# Fitting a minibinder around a tyrosine on a Mor domain

A tyrosine sits amid the leucines and alanines of this helical site, offering both a ring to pack against and a hydroxyl for hydrogen bonding. It belongs to our target, a Mor transcription activator domain-containing protein from Arenimonas oryziterrae.

Target sequence: MEWPPVNREADQAQELFGEILGAICRDTGLREELAMPYAEAAFAFLQSVHGGQRLYIPAADRKHLIDKIVSHYNRHGDASKTCAEFGISRRKLYYLLKAAPKNAQNQN

The starting minibinder, 84 residues long: GPPPPPPPEEEEEEEESLAALIAEFRELQRRVPRVVRRVLRIAARYGISVSREELIEALRPVMERERNRLLRAWRRARRRRRRQ

A model of the two together, with the target as the first chain:
Amino acid sequence: MEWPPVNREADQAQELFGEILGAICRDTGLREELAMPYAEAAFAFLQSVHGGQRLYIPAADRKHLIDKIVSHYNRHGDASKTCAEFGISRRKLYYLLKAAPKNAQNQN
Amino acid sequence: GPPPPPPPEEEEEEEESLAALIAEFRELQRRVPRVVRRVLRIAARYGISVSREELIEALRPVMERERNRLLRAWRRARRRRRRQ
Repeated sequence: MEWPPVNREADQAQELFGEILGAICRDTGLREELAMPYAEAAFAFLQSVHGGQRLYIPAADRKHLIDKIVSHYNRHGDASKTCAEFGISRRKLYYLLKAAPKNAQNQN
Repeated sequence: GPPPPPPPEEEEEEEESLAALIAEFRELQRRVPRVVRRVLRIAARYGISVSREELIEALRPVMERERNRLLRAWRRARRRRRRQ
């Protein structure tokens, strides 16, 4: 593996689930117990749209995602905003910036 | 520590509690369009784009299962109460 195991993608999935559950509770007034099956179903559906992975992006799309993250950071100049937008830690952002190939050298 | 045991009326409270849960579930069903819209906005922040229709269709079977489960539990609790 070219980089460390991805604890942050598990954290991203936990954050997404929590936001969905909280939104259902807030918008309907339901207790978490009643909202939980719907939050689970919505979350499972969103994961299936990503090919059944826990918000992992397939390796072929990883370069494309890295380009989006790097472009967002370069455009806004705000690491906290980029981390929040893409659901990554600052440490992961800096690894991606350091590992990104230079634009002119890579046609893939 | 754990809460004290329920009072002796717990069978009537169980049926009424289930009936209240069913009423709350029906309120959720009325609010599905707003819930779906909110979930789509959250998903978009995580880079996930899905249609409103796809999300509604994904939720439909769970809504039916949960409704039927609650109704069956309520009917069972109501039957126990009537035998008393």

The binder lays two helices and their connecting loop across the site, reaching that tyrosine, the target's Y38, from both helices. All structures and outcomes here are computed predictions about the interface, not measurements.

Mutations are always in the binder. Each mutant is compared with the working design, the best so far, and its mutations are carried forward only if it comes out ahead.

## Y46R and M63L

Y46, on helix 1, touches target Q12, E15, L16 and E19, hydrogen bonding to E19 and the L16 backbone. M63, on helix 2, meets target Y38. The mutant underperforms in silico. L63 keeps its contact, while R46 forms a salt bridge with target E19 but leaves Q12 and E15. The added charge may not repay the loss of a broad ring.

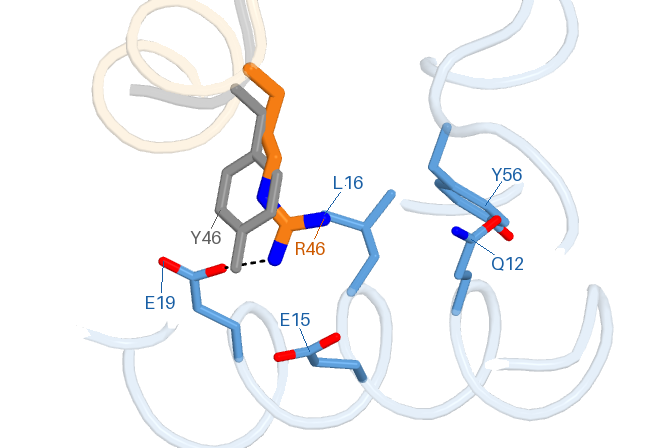
Y46R beside target Q12, E15, L16 and E19, with the old side chain gray, the new one orange and target residues blue. These views use one predicted model apiece and draw its polar contacts as dashes; the text follows the consensus of the predictions, so the two can differ.

## L28R and I48P

L28, on helix 1, nestles against target T28, L30 and Y38, and I48, in the loop, against target L46, H50 and L55. Predicted binding is sharply reduced, and no reliable pose emerges. Either a charge in a greasy patch or a proline constraining the loop could be responsible.

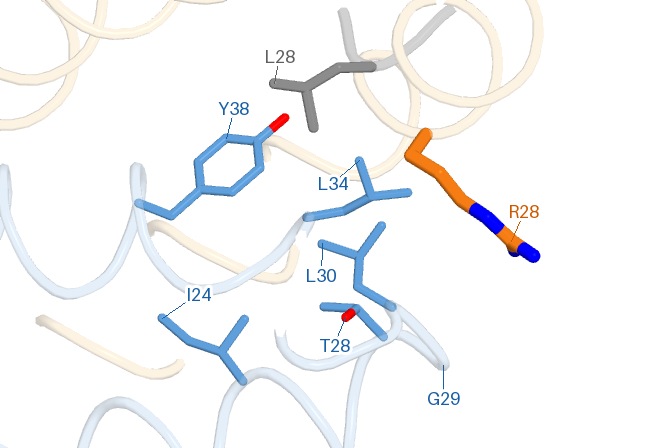
L28R near target T28, L30 and Y38.

## R45Q and E66L

R45, on helix 1, pairs with target E19, while E66, on helix 2, lies against target P37 and Y38. This mutant underperforms badly in silico. Its placement is uncertain, so the two lost charges are hard to weigh.

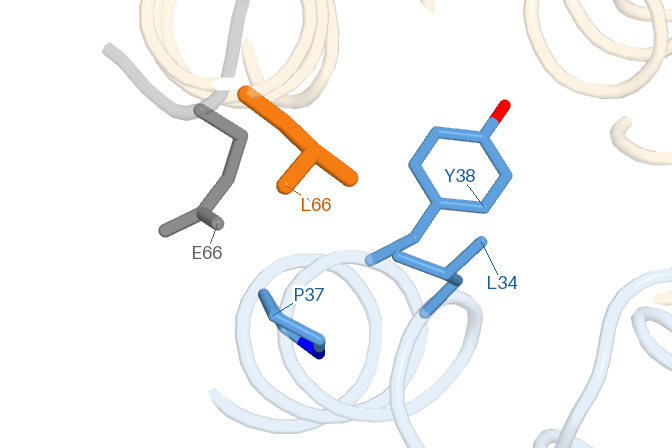
E66L near target L34, P37 and Y38.

## L55D and A58G

Both helix 2 residues rest on target F45, and L55 also reaches target A42. Predicted binding falls steeply, leaving no dependable model of the complex. Aspartate is probably costly to bury here, and glycine may loosen the helix.

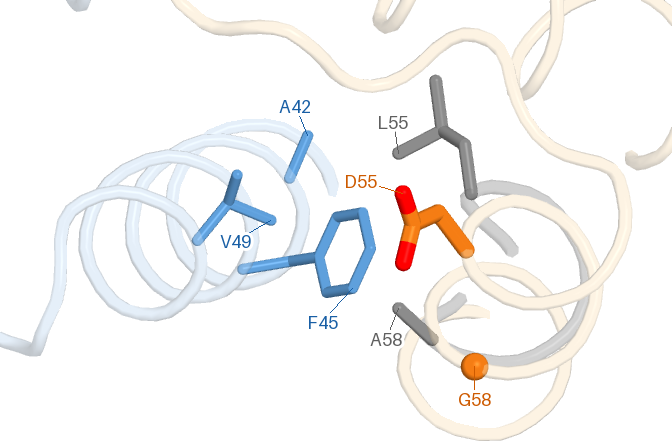
L55D and A58G, laid onto the earlier pose, near target A42, F45 and V49.

## L28Q and R38Y

L28 fills the patch beside target L30, and R38, on helix 1, touches target A23 and forms a salt bridge with D27. The pair performs far worse in silico, with no convincing pose. Both polar replacements for L28 have now fared poorly, suggesting a hydrophobic preference, though neither was tested alone.

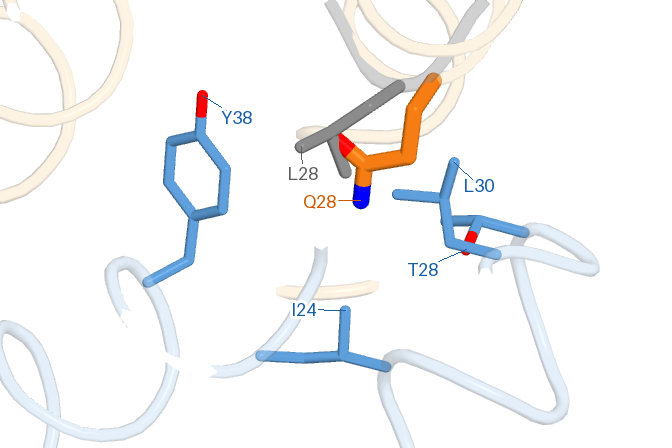
L28Q, laid onto the earlier pose, near target I24, T28, L30 and Y38.

## R34K and A43E

On helix 1, R34 leans on target D27 and A43 on target L46. Predicted binding is greatly reduced, and the binder cannot be placed with confidence. Lysine preserves the charge, so the likelier culprit is glutamate crowding a leucine.

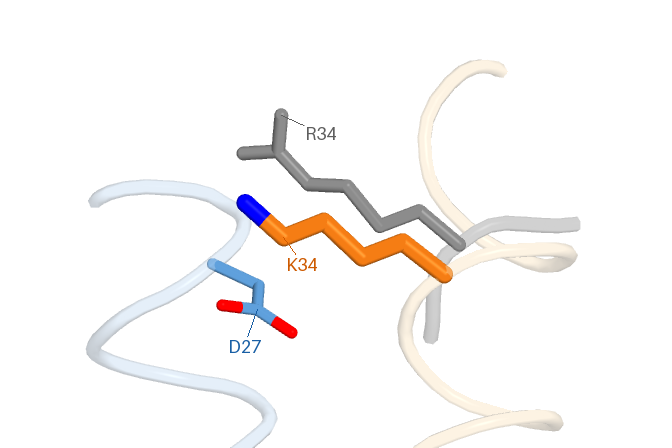
R34K, laid onto the earlier pose, beside target D27.

## R38K and R45N

These arginines form salt bridges with target D27 and E19, respectively. Predicted binding is essentially unchanged. K38 keeps the bridge to target D27, and binder R34 joins in. N45 has no stable partner, so the bridge to target E19 looks dispensable in this setting.

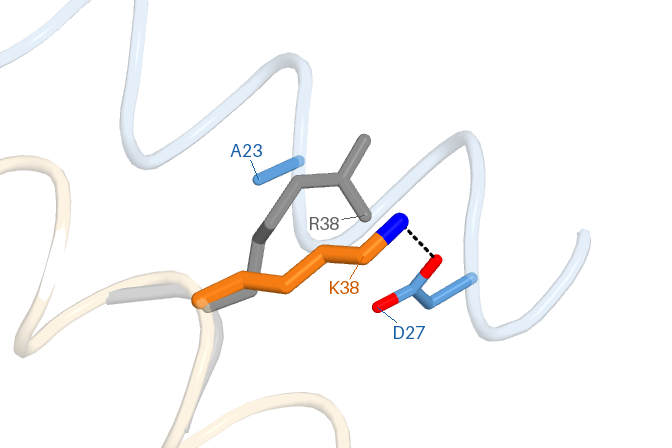
R38K near target A23 and D27, with the old binder laid onto the new pose.

## F25Y and Y46F

F25, on helix 1, contacts target Y38, and Y46 hydrogen bonds to target L16 and E19. The mutant holds level in silico. Y25 keeps its partner, and F46 still covers target E15, L16 and E19 without hydrogen bonds, hinting that the ring matters more than the hydroxyl.

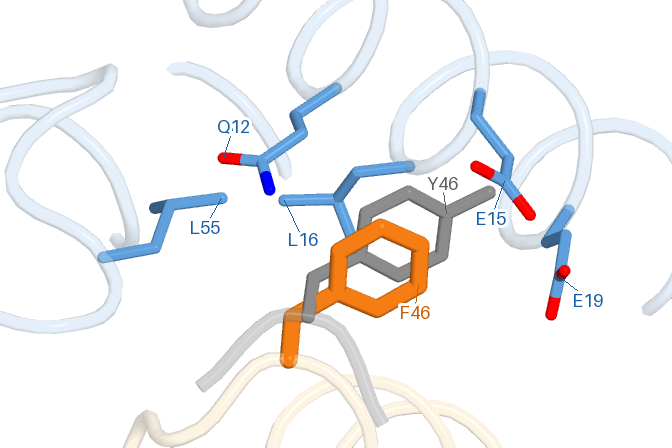
Y46F near target E15, L16 and E19, with the old binder laid onto the new pose.

## R31Y and I48V

R31, on helix 1, touches target T28 and hydrogen bonds to the D27 backbone, while I48 spans target L46, H50 and L55. Predicted binding is reduced. Y31 loses the hydrogen bond, V48 reaches only target H50, and contacts around target Y38 rearrange. Thinner packing at the loop is one plausible cause.

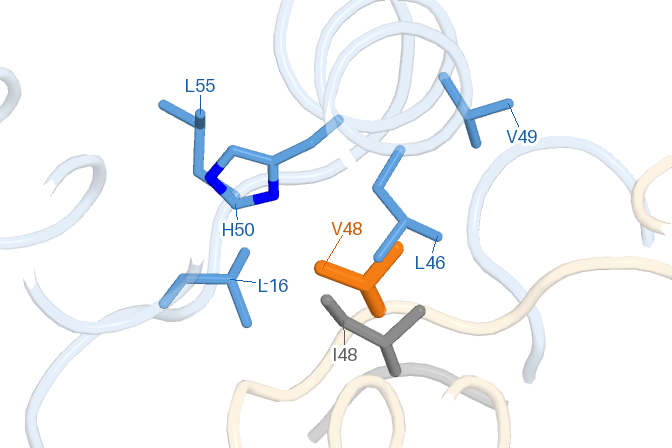
I48V among target L46, V49, H50 and L55.

## R45Y and E66L

R45 again gives up target E19, and E66 its place by target P37 and Y38. The result is a large drop in predicted binding, without a trustworthy pose. Since R45N was tolerated, suspicion falls on E66L, shared with the earlier R45Q mutant.

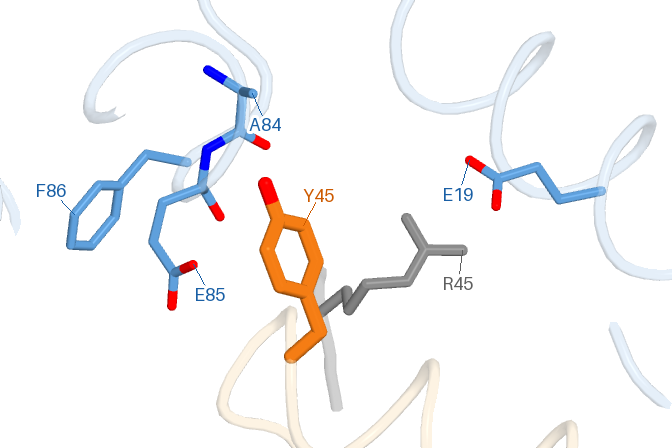
R45Y, laid onto the earlier pose, near target E19.

## Y46M and V62W

Y46 covers the surface around target L16, and V62, on helix 2, fits against target P37, Y38 and A41. The mutant falls far behind in silico and finds no clear docking position. Tryptophan may be too bulky, and methionine lacks the flat face of a ring.

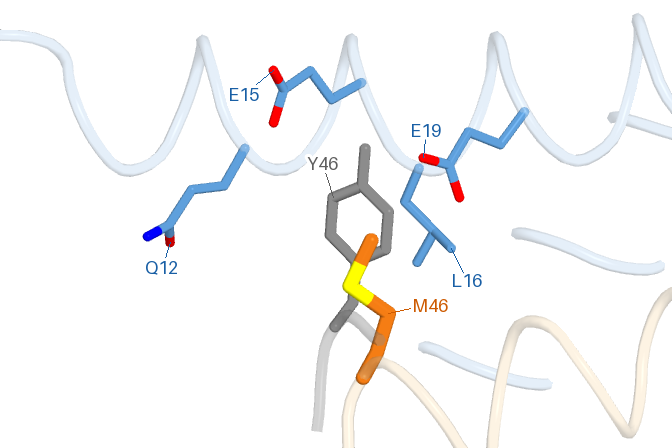
Y46M near target Q12, E15, L16 and E19.

## V32L and V35A

On helix 1, V32 has no lasting target contact, while V35 sits against target I24. This mutant outperforms in silico and becomes the working design. L32 still makes no steady contact, A35 grazes target D27 and T28, and binder L59 gains target Y38, while a few other contacts fade. The contacts don't readily explain the gain, though leucine and alanine both favor helices more than valine does.

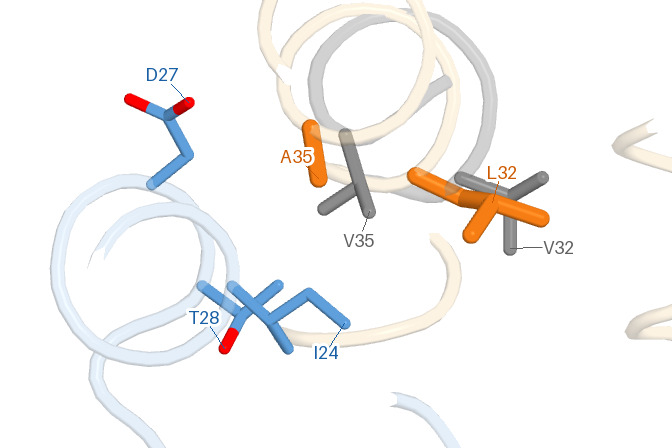
V35A and V32L, with target I24, D27 and T28.

## I48E and E54K

I48 now touches target L46 and H50, and E54, on helix 2, lies along target F45. Predicted binding is much reduced. K54 stays on target F45, and E48 hydrogen bonds to target H50 but abandons L46. A polar bond seems a poor trade for hydrophobic packing, though the charge reversal at 54 may contribute.

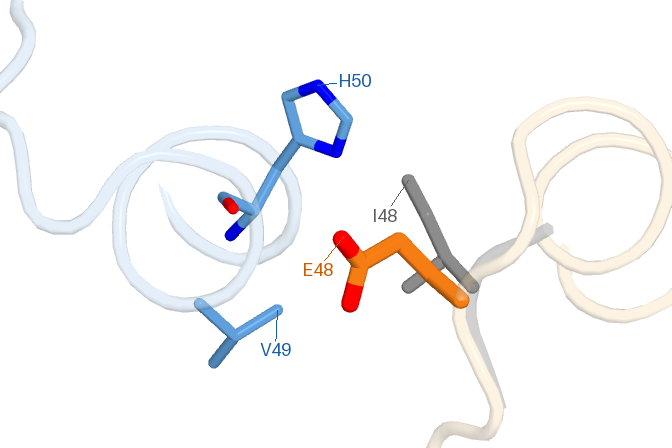
I48E near target V49 and H50, with the old binder laid onto the new pose.

## R34T and M63I

R34 contacts target D27, and M63 contacts target Y38. In silico, the mutant roughly ties with the working design. Both replacements keep those partners, suggesting that neither position needs a long side chain.

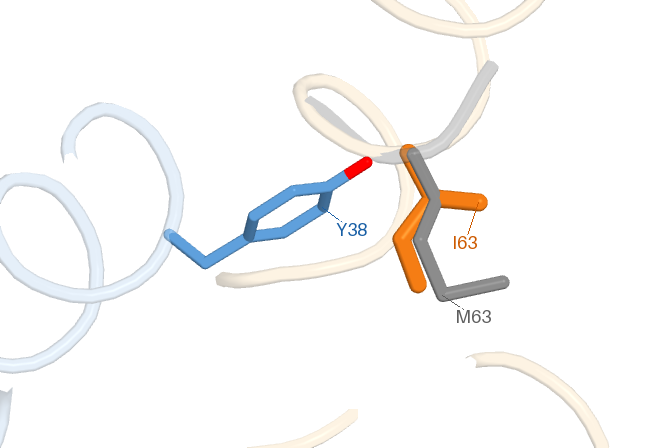
M63I beside target Y38.

## V36G and Y46F

V36, on helix 1, has no regular target partner, while Y46 touches target E15 and L16 and hydrogen bonds to E19. The mutant underperforms in silico. G36 remains out of contact, and F46 loses target E19 altogether. Because Y46F was tolerated earlier, glycine weakening the helix is a reasonable guess, although the working design has changed since.

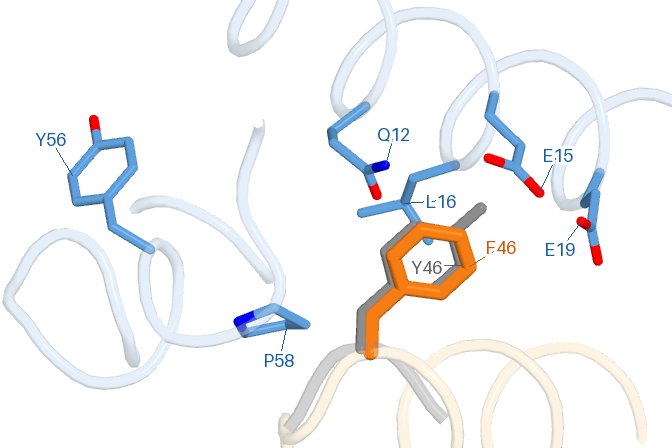
Y46F near target E15, L16 and E19.

## R31Y and Y46L

R31 rests against target D27 and T28, and Y46 against target E15, L16 and E19. Predicted binding drops heavily, and the pose is unresolved. Every mutant with R31Y or a nonaromatic residue at 46 has lost ground, so both mutations are suspects.

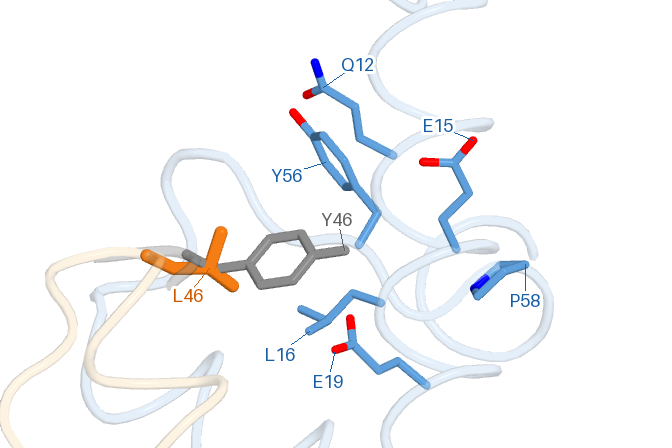
Y46L near target E15, L16 and E19.

## E24Q and V62A

E24, on helix 1, only brushes target L30, R31 and L34, while V62 meets target P37 and Y38. Predicted binding stays about the same. Q24 remains peripheral and A62 keeps target Y38, so a small side chain apparently suffices at 62.

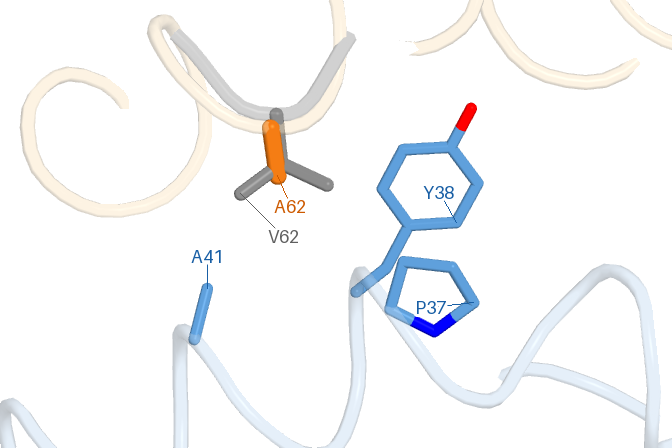
V62A near target P37, Y38 and A41.

## M63E and E66H

Both helix 2 residues press against target Y38. Predicted binding is improved, and this mutant becomes the working design. E63 makes only glancing contact, while H66 hydrogen bonds to the tyrosine. That bond may explain the gain, and leucine could not have formed it, but neither mutation was tested alone.

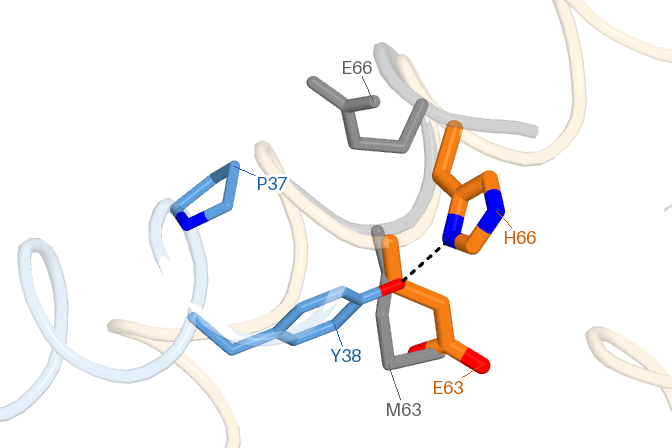
E66H and M63E near target P37 and Y38.

## The final design

The best design overall carries V32L, V35A, M63E and E66H. It far outperforms the start in silico, with a confidently predicted interface.

Final sequence: GPPPPPPPEEEEEEEESLAALIAEFRELQRRLPRAVRRVLRIAARYGISVSREELIEALRPVEERHRNRLLRAWRRARRRRRRQ

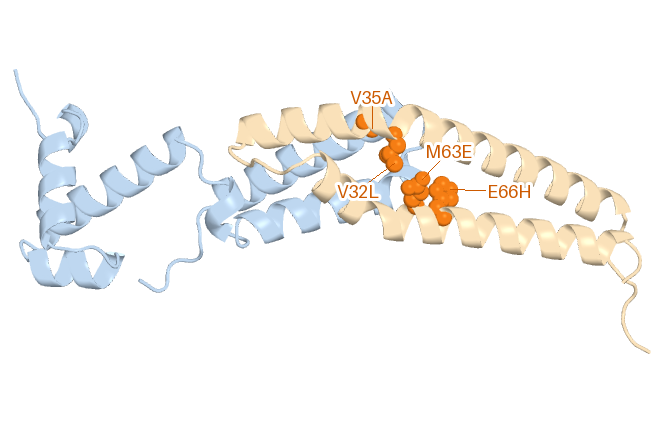
The final complex, with the target pale blue, the binder pale orange and side chains that differ from the start as orange spheres.

## What this target wants

With every mutation tested in a pair, these preferences are inferences. The predictions favor a hydrophobic core: L28 against target L30 and Y38, A43 and I48 against target L46, and L55 and A58 by target A42 and F45. Binder V39, V50 and L59 extend that surface, though they were never varied.

Around the core, they favor an aromatic ring at binder 46, a positive charge at 38 facing target D27, arginine at 31, a small or medium side chain at 62, and histidine at 66 hydrogen bonding to target Y38. Leucine at 32 with alanine at 35 is also favored, while positions 24, 34, 45 and 63 appear more forgiving.

The modelled results argue against charged or polar residues in the core, glycine in the helices, proline or valine at 48, tryptophan at 62 and leucine at 66.